Mutating a nanobody against a bacterial DNA polymerase

The target, bacterial DNA polymerase (possibly a single domain of it): MRPVDVDMRRLRRVCERYGVASLEVFGSVARGEDGPDSDVDLLFTLKPGFRLGFSLFDLEDDLSAVFGRPVDLVRRSSVNQYIRQQVLDDARPLYAA

The starting nanobody, numbered sequentially along the chain: QVQLVESGGGLVQAGGSLRLSCAASGFLKNVGWMGWYRQAPGKEREFVAAIRASDGKTYYADSVKGRFTISRDNAKNTVYLQMNSLKPEDTAVYYCAVEIHLGGRPSLSIIYWGQGTQVTVSS

This is the structural model for those sequences.
């Protein structure tokens, strides 16, 4: 069962367009503590050799459209060291290339 | 193939204002975004503001929201950063950046950087 209701065909199409290797849900949605207006917190990685600069904002917008809710993207490698273990313990797989 | 020239930096007192400009020239096909980063001494380069070429949508770092405004002159391929209510913490070298999408694909992008312009905010 997916941690959040989402159109997987649309999700895959967006991820392929931007070179996303993986997405994981974390935070309140991953813990089942979210309300109807909660943001969807996602960890992402990119395929080798791919980089996103400002286009990370395009990816965030496109994913928000797929979820029908605001998405907050965090690069997996950039998780703050003081909360890193909590985030990774909460994380649940959503997409893998 | 793309040249970026920043201008408008300088020394200003806290609470003051500066306007940075960045003129882009050369081969400017498939520009996806233009924006600004900054780097203070001993710190990593950090995002400041970006504007999407297609529709002008803007994004800002939390530390500058409400004080900085990014804008673009589409006809001249020039991007501006209006900096108001400046604080000593805004002291940094400010870099213009242009993101080109190869074949129109955001995952296959090249980012061009300017040489930077110094902004110094005295207390």

All structures and effects on binding described here are computed predictions, not laboratory measurements.

1. The binder's Ser109, in CDR3, only grazes the target's Arg51. What does Ser109Ala do? Result: Predicted affinity increases, and this variant becomes the template, the design on which further mutations are made. Ala109 forms a backbone-to-backbone hydrogen bond with Arg51. Alanine may help the loop settle where the two main chains can pair.

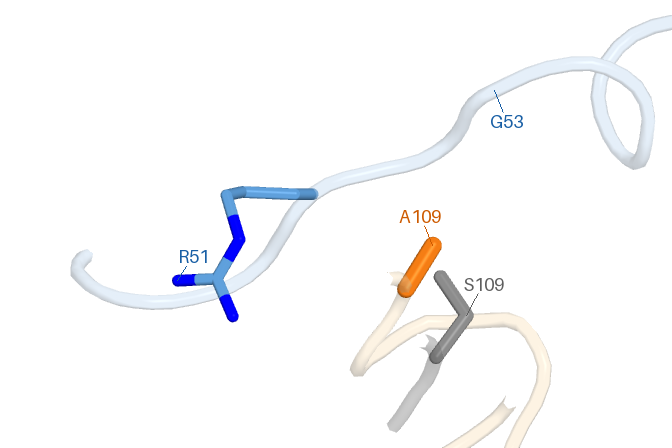
Ser109Ala beside the target's Arg51 and Gly53, with the old side chain gray, the new one orange and target residues blue. Throughout, dashed lines are the polar contacts of just the one model drawn; the description keeps to bonds found in a majority of the models.

2. Gly35 in the binder's CDR1 lies just within reach of the target's Phe54, and Ala50 in CDR2 rests against that ring. What follows from Gly35Leu with Ala50Gly? Result: Computed binding goes down sharply, and the template stays. No reliable binding arrangement emerges. Leucine may crowd Phe54 while glycine removes a supporting methyl group, but the effects cannot be separated.

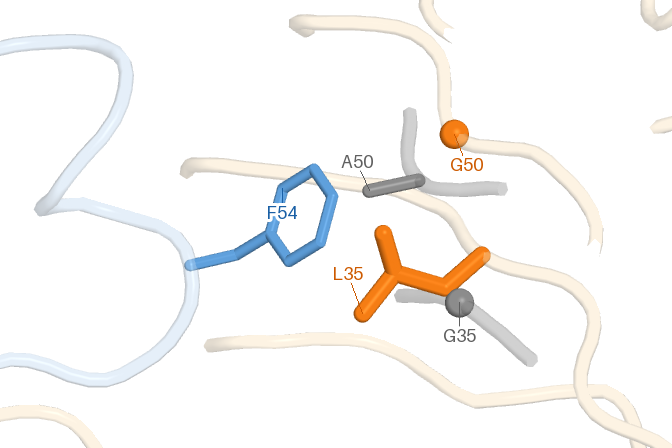
Gly35Leu and Ala50Gly with the target's Phe54.

3. The binder's Tyr59, in CDR2, lies against the target's Phe57 and hydrogen-bonds to Asp61. Its Glu99, in CDR3, contacts the target's Gly53 and Phe54 and hydrogen-bonds to Ser55 and the Phe54 backbone. How do Tyr59Trp and Glu99Ile fare together? Result: The variant comes out far behind in the prediction and is dropped. Its position on the target is uncertain. Losing the tyrosine hydroxyl, the glutamate carboxylate or both could be responsible.

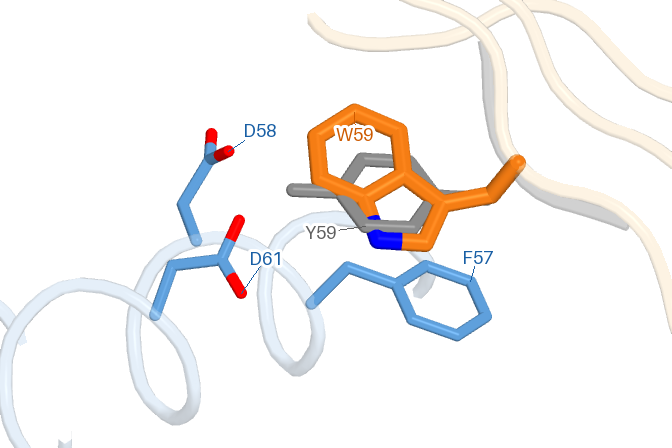
Tyr59Trp, laid onto the template's pose, with the target's Phe57, Asp58 and Asp61.

4. What happens when the binder's Gly35, at the edge of the target's Phe54, changes alone through Gly35Ser? Result: The modelled interaction gets much weaker, so glycine stays. The nanobody cannot be placed with confidence. Even a small side chain may intrude on the space that Phe54 needs.

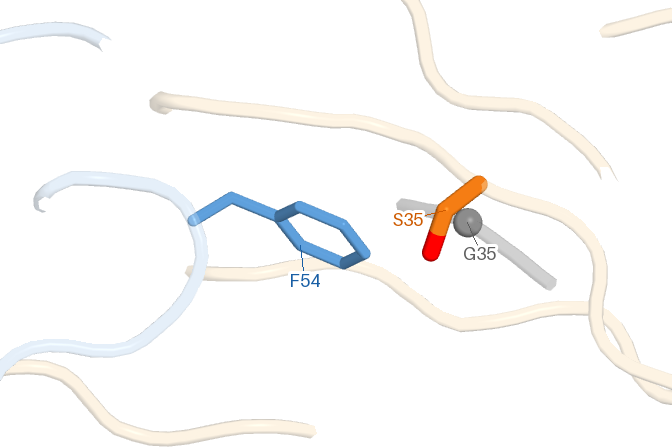
Gly35Ser with the target's Phe54.

5. Leu108 in the binder's CDR3 brushes the target's Gly49 and Arg51. What is the effect of Leu108Asp? Result: Predicted affinity decreases, and the template is unchanged. Asp108 makes no lasting target contact, so no salt bridge with Arg51 takes hold. A nonpolar side chain may suit this edge better than a charge, which prefers water.

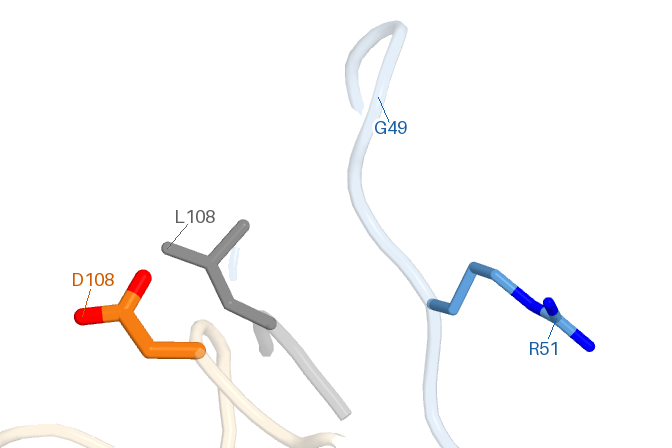
Leu108Asp with the target's Gly49 and Arg51.

6. Trp33 in the binder's CDR1 covers the target's Phe54, Ser55 and Asp58, with a hydrogen bond to Ser55. The binder's Tyr59 meets the target's Phe57 and Asp61. Where do Trp33Tyr and Tyr59Gly lead? Result: The pair is predicted to be very harmful and is discarded. No dependable complex is modelled. Shrinking one aromatic side chain and deleting another probably leaves too little surface against the target's helix.

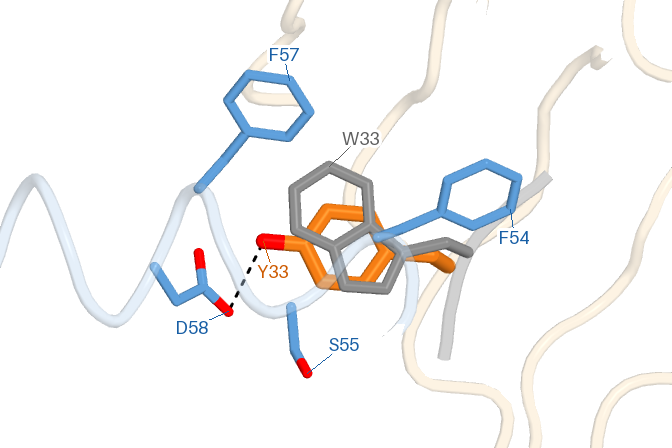
Trp33Tyr with the target's Phe54, Ser55, Phe57 and Asp58.

7. What if Trp33Tyr is paired with Leu108Asp instead, changing the binder's ring over the target's Phe54, Ser55 and Asp58 and its leucine near Gly49 and Arg51? Result: Computed binding goes down, and the template holds. Tyr33 touches Phe54 and hydrogen-bonds to Asp58 but misses Ser55. Asp108 again finds no partner, and the binder's Ser107 and Ala109 lose their backbone bonds to Arg51. Leu108Asp was unfavorable alone, so tyrosine's share is unclear. The complex survives here, suggesting that Tyr59Gly contributed to the previous variant's larger decline.

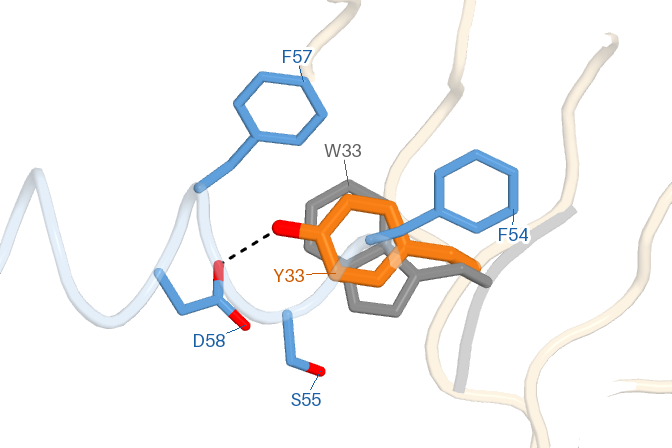
Trp33Tyr in this pairing, with the target's Phe54, Ser55, Phe57 and Asp58.

8. In the binder's CDR3, Ser107 sits against the target's Tyr18 and Phe50 and pairs with the Arg51 backbone, while Ile111 skims Gly53. What comes of Ser107Ala with Ile111Leu? Result: The modelled interaction gets stronger, and this becomes the template. Ala107 keeps serine's contacts, and Leu111 now reaches lightly to the target's Phe54. The binder's Glu99 gains bonds to the target's Gly53 and Ser55 backbone, while its His101 loses one to Ser55. A methyl group may suit the aromatic patch better than a hydroxyl, though either mutation could account for the gain.

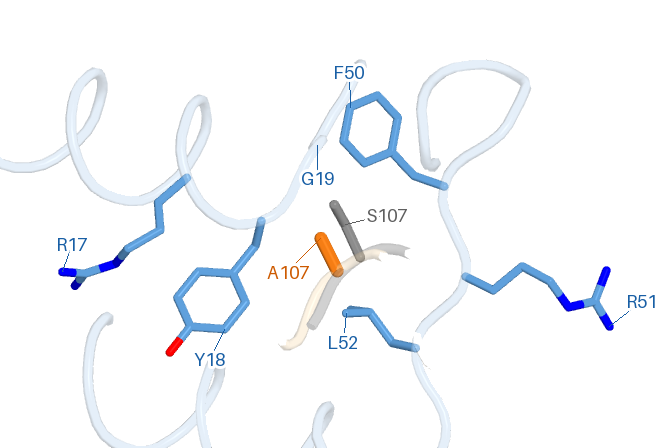
Ser107Ala with the target's Arg17, Tyr18, Phe50 and Arg51.

9. The binder's Ala107 contacts the target's Tyr18, Phe50 and Arg51 backbone, and its Leu111 lies close to Gly53 and Phe54. How does the complex respond to Ala107Val with Leu111Ile? Result: Predicted affinity decreases steeply, and neither mutation is kept. Val107 still touches both rings but loses the bond to Arg51, and Ile111 no longer reaches Phe54. Earlier templates tolerated isoleucine, so the likelier cause is branched valine holding the backbones apart.

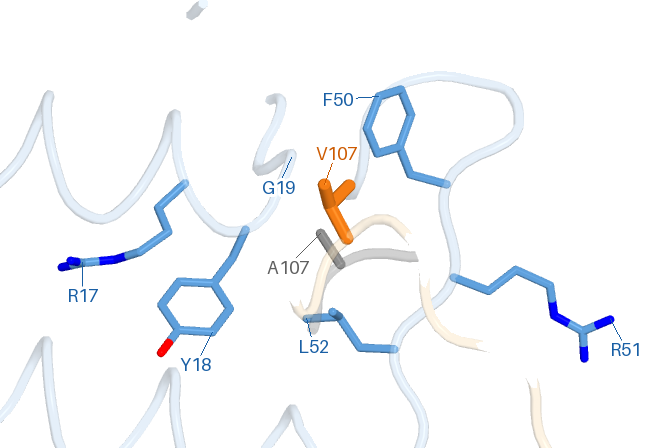
Ala107Val with the target's Arg17, Tyr18, Phe50 and Arg51.

10. The binder's Ala107 and Ala109 both bond to the target's Arg51 backbone, the first also touching Tyr18 and Phe50, the second Leu52. What do Ala107Gly and Ala109Leu bring? Result: This variant comes out behind in the prediction, so both alanines remain. Gly107 keeps its backbone bond but loses the rings. Leu109 leans on Arg51 and Leu52 but loses its backbone bond. Each gives up something alanine provided, and either may be costly.

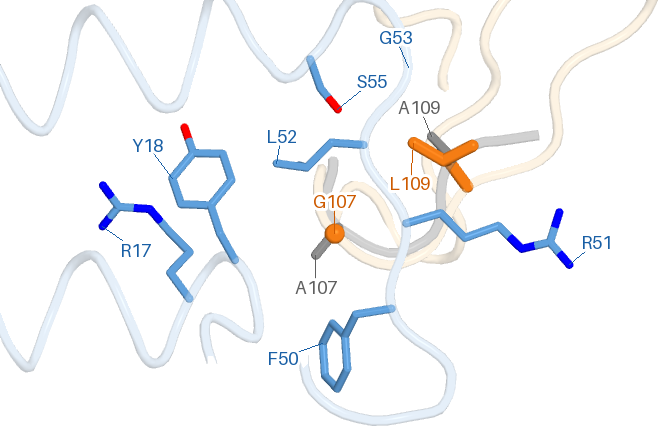
Ala107Gly and Ala109Leu with the target's Tyr18, Phe50, Arg51 and Leu52.

11. Pro106 in the binder's CDR3 hydrogen-bonds through its backbone to the target's Ser55. What does Pro106Val change? Result: Computed binding stays about level, and the template keeps proline. Val106 contacts the target's Tyr18 in place of that bond, and the binder's Trp33 shifts its hydrogen bond from the target's Asp58 to Ser55. The gains and losses seem to cancel.

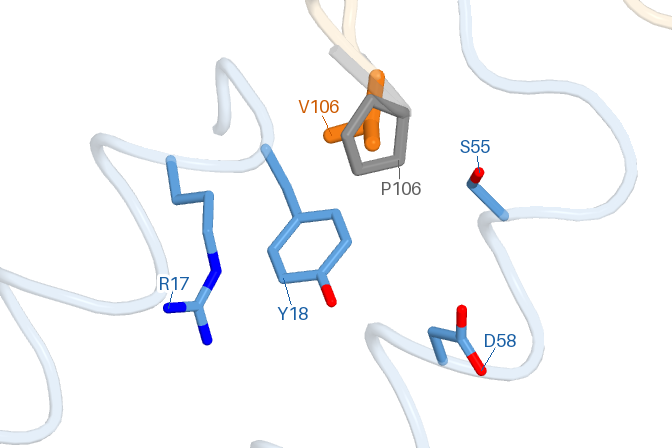
Pro106Val with the target's Arg17, Tyr18, Ser55 and Asp58.

12. The binder's Tyr59 lies on the target's Phe57 and hydrogen-bonds to Asp61. How does Tyr59Asp fare alone? Result: The modelled interaction gets far weaker, and tyrosine is retained. Asp59 still touches Phe57, but the bond to Asp61 is gone. Aspartate is shorter, lacks a ring and brings negative charge toward an acidic stretch of helix, all plausible penalties.

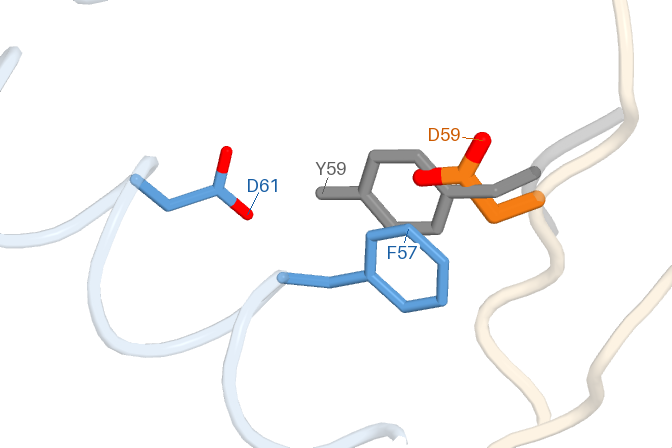
Tyr59Asp with the target's Phe57 and Asp61.

13. The binder's Glu99 now hydrogen-bonds to the backbone of the target's Gly53, Phe54 and Ser55, and to the Ser55 side chain. What happens with Glu99Tyr? Result: The mutation is predicted to be severely harmful and is set aside. No trustworthy placement is found. A carboxylate suits the exposed backbone NH groups at the start of a helix, a role that neither tyrosine nor the earlier isoleucine is likely to fill.

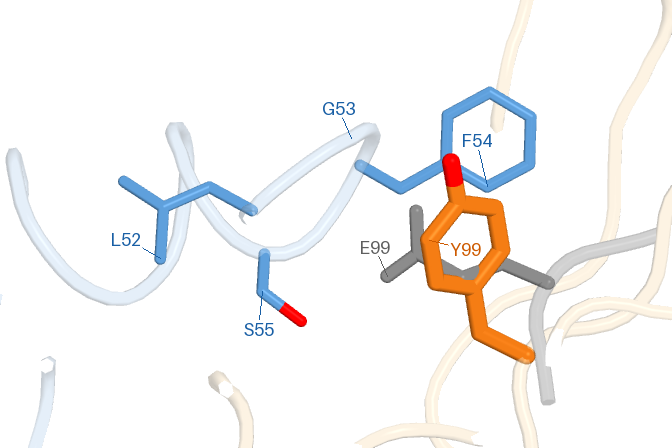
Glu99Tyr with the target's Leu52, Gly53, Phe54 and Ser55.

14. The binder's Gly35 still makes only glancing contact with the target's Phe54. What about Gly35Val? Result: Computed binding goes down by a wide margin, leaving the template in place. Val35 does meet Phe54, but the binder's Trp33, Phe47 and Tyr59 lose contacts with the target's Ser55, Phe57 and Asp61, respectively. Together with the serine and leucine variants, this suggests that a side chain here keeps Phe54 from seating properly.

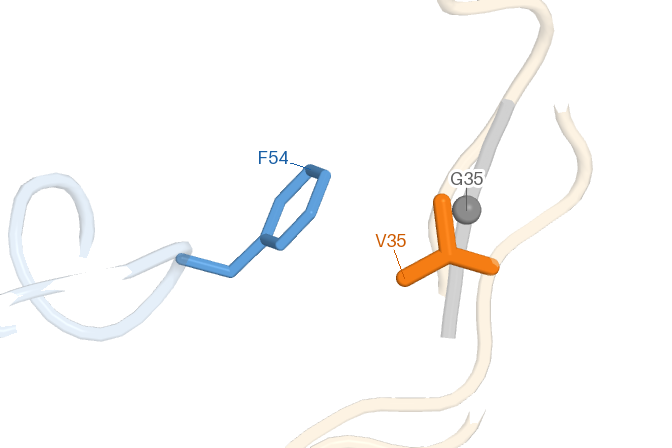
Gly35Val with the target's Phe54.

15. Gly32 in the binder's CDR1 has no consistent contact with the target. What does Gly32Pro do? Result: The variant comes out ahead in the prediction and becomes the template. Pro32 also stays clear of the target, and the binder's Glu99 loses its bond to the target's Gly53, so contacts do not explain the gain. Proline may stiffen the loop next to the binder's Trp33.

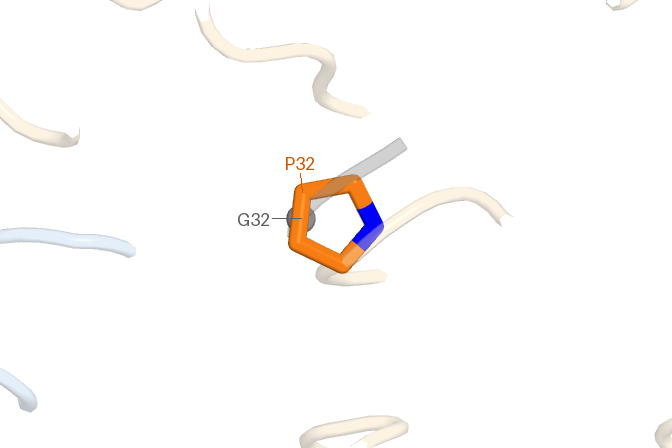
Gly32Pro, with no target residue near enough to be drawn.

16. The binder's Tyr59 engages the target's Phe57 and Asp61, and its Leu111 now rests on Phe54. What follows from Tyr59Leu with Leu111Asp? Result: Predicted affinity decreases greatly, and the template stands. Leu59 keeps Phe57 but cannot hydrogen-bond to Asp61. Asp111 trades Phe54 for a salt bridge with the target's Arg51, and the binder's Pro106 and Ala107 lose their backbone bonds. The new bridge apparently cannot repay these losses, though neither mutation can be singled out.

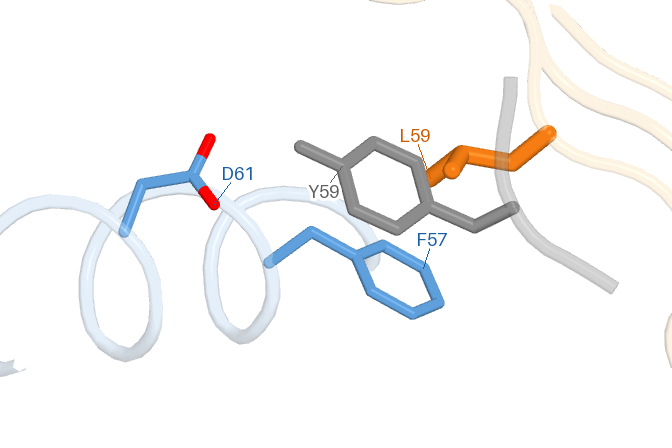
Tyr59Leu with the target's Phe57 and Asp61.

The best design is variant 15, carrying Gly32Pro, Ser107Ala, Ser109Ala and Ile111Leu. It comes out far ahead of the start in the prediction, with moderate confidence in its interface.

Its sequence: QVQLVESGGGLVQAGGSLRLSCAASGFLKNVPWMGWYRQAPGKEREFVAAIRASDGKTYYADSVKGRFTISRDNAKNTVYLQMNSLKPEDTAVYYCAVEIHLGGRPALAILYWGQGTQVTVSS

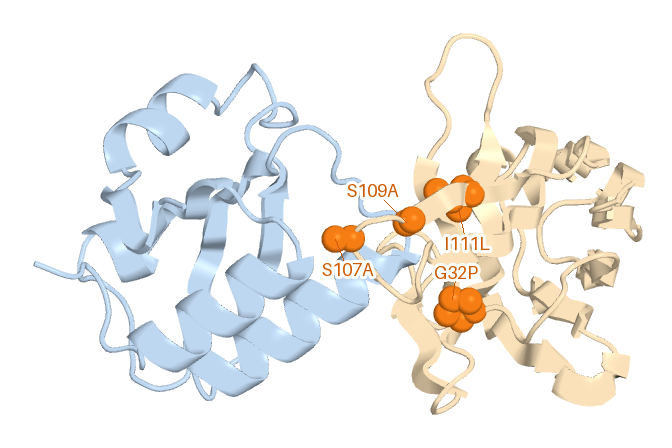
The final complex, with the target pale blue, the binder pale orange and side chains that differ from the start as orange spheres.

What does this target want from a binder? The predictions favor a largely nonpolar pocket for its Phe54, lined by the binder's Trp33, framework Tyr37 and Phe47, Ala50, Ala97 and Leu111, with Gly35 leaving room. They favor the binder's Glu99 as a hydrogen-bond acceptor at the start of that helix, and its Tyr59 as both a ring against the target's Phe57 and a donor to Asp61. The binder's Arg52 and Lys57, never varied, supply positive charge to the target's acidic Asp58 and Asp61 patch.

Along the target's Phe50 to Leu52 loop, the predictions favor small alanines at binder positions 107 and 109, which allow backbone pairing with Arg51, and leucine between them. Proline is favored at binder position 32, while 106 accepts proline or valine. They disfavor adding a side chain at 35, replacing Tyr59 or Glu99, and placing aspartate at 108. Variants with more bulk at 107 or 109, or aspartate at 111, also fall behind, although each carries a second mutation.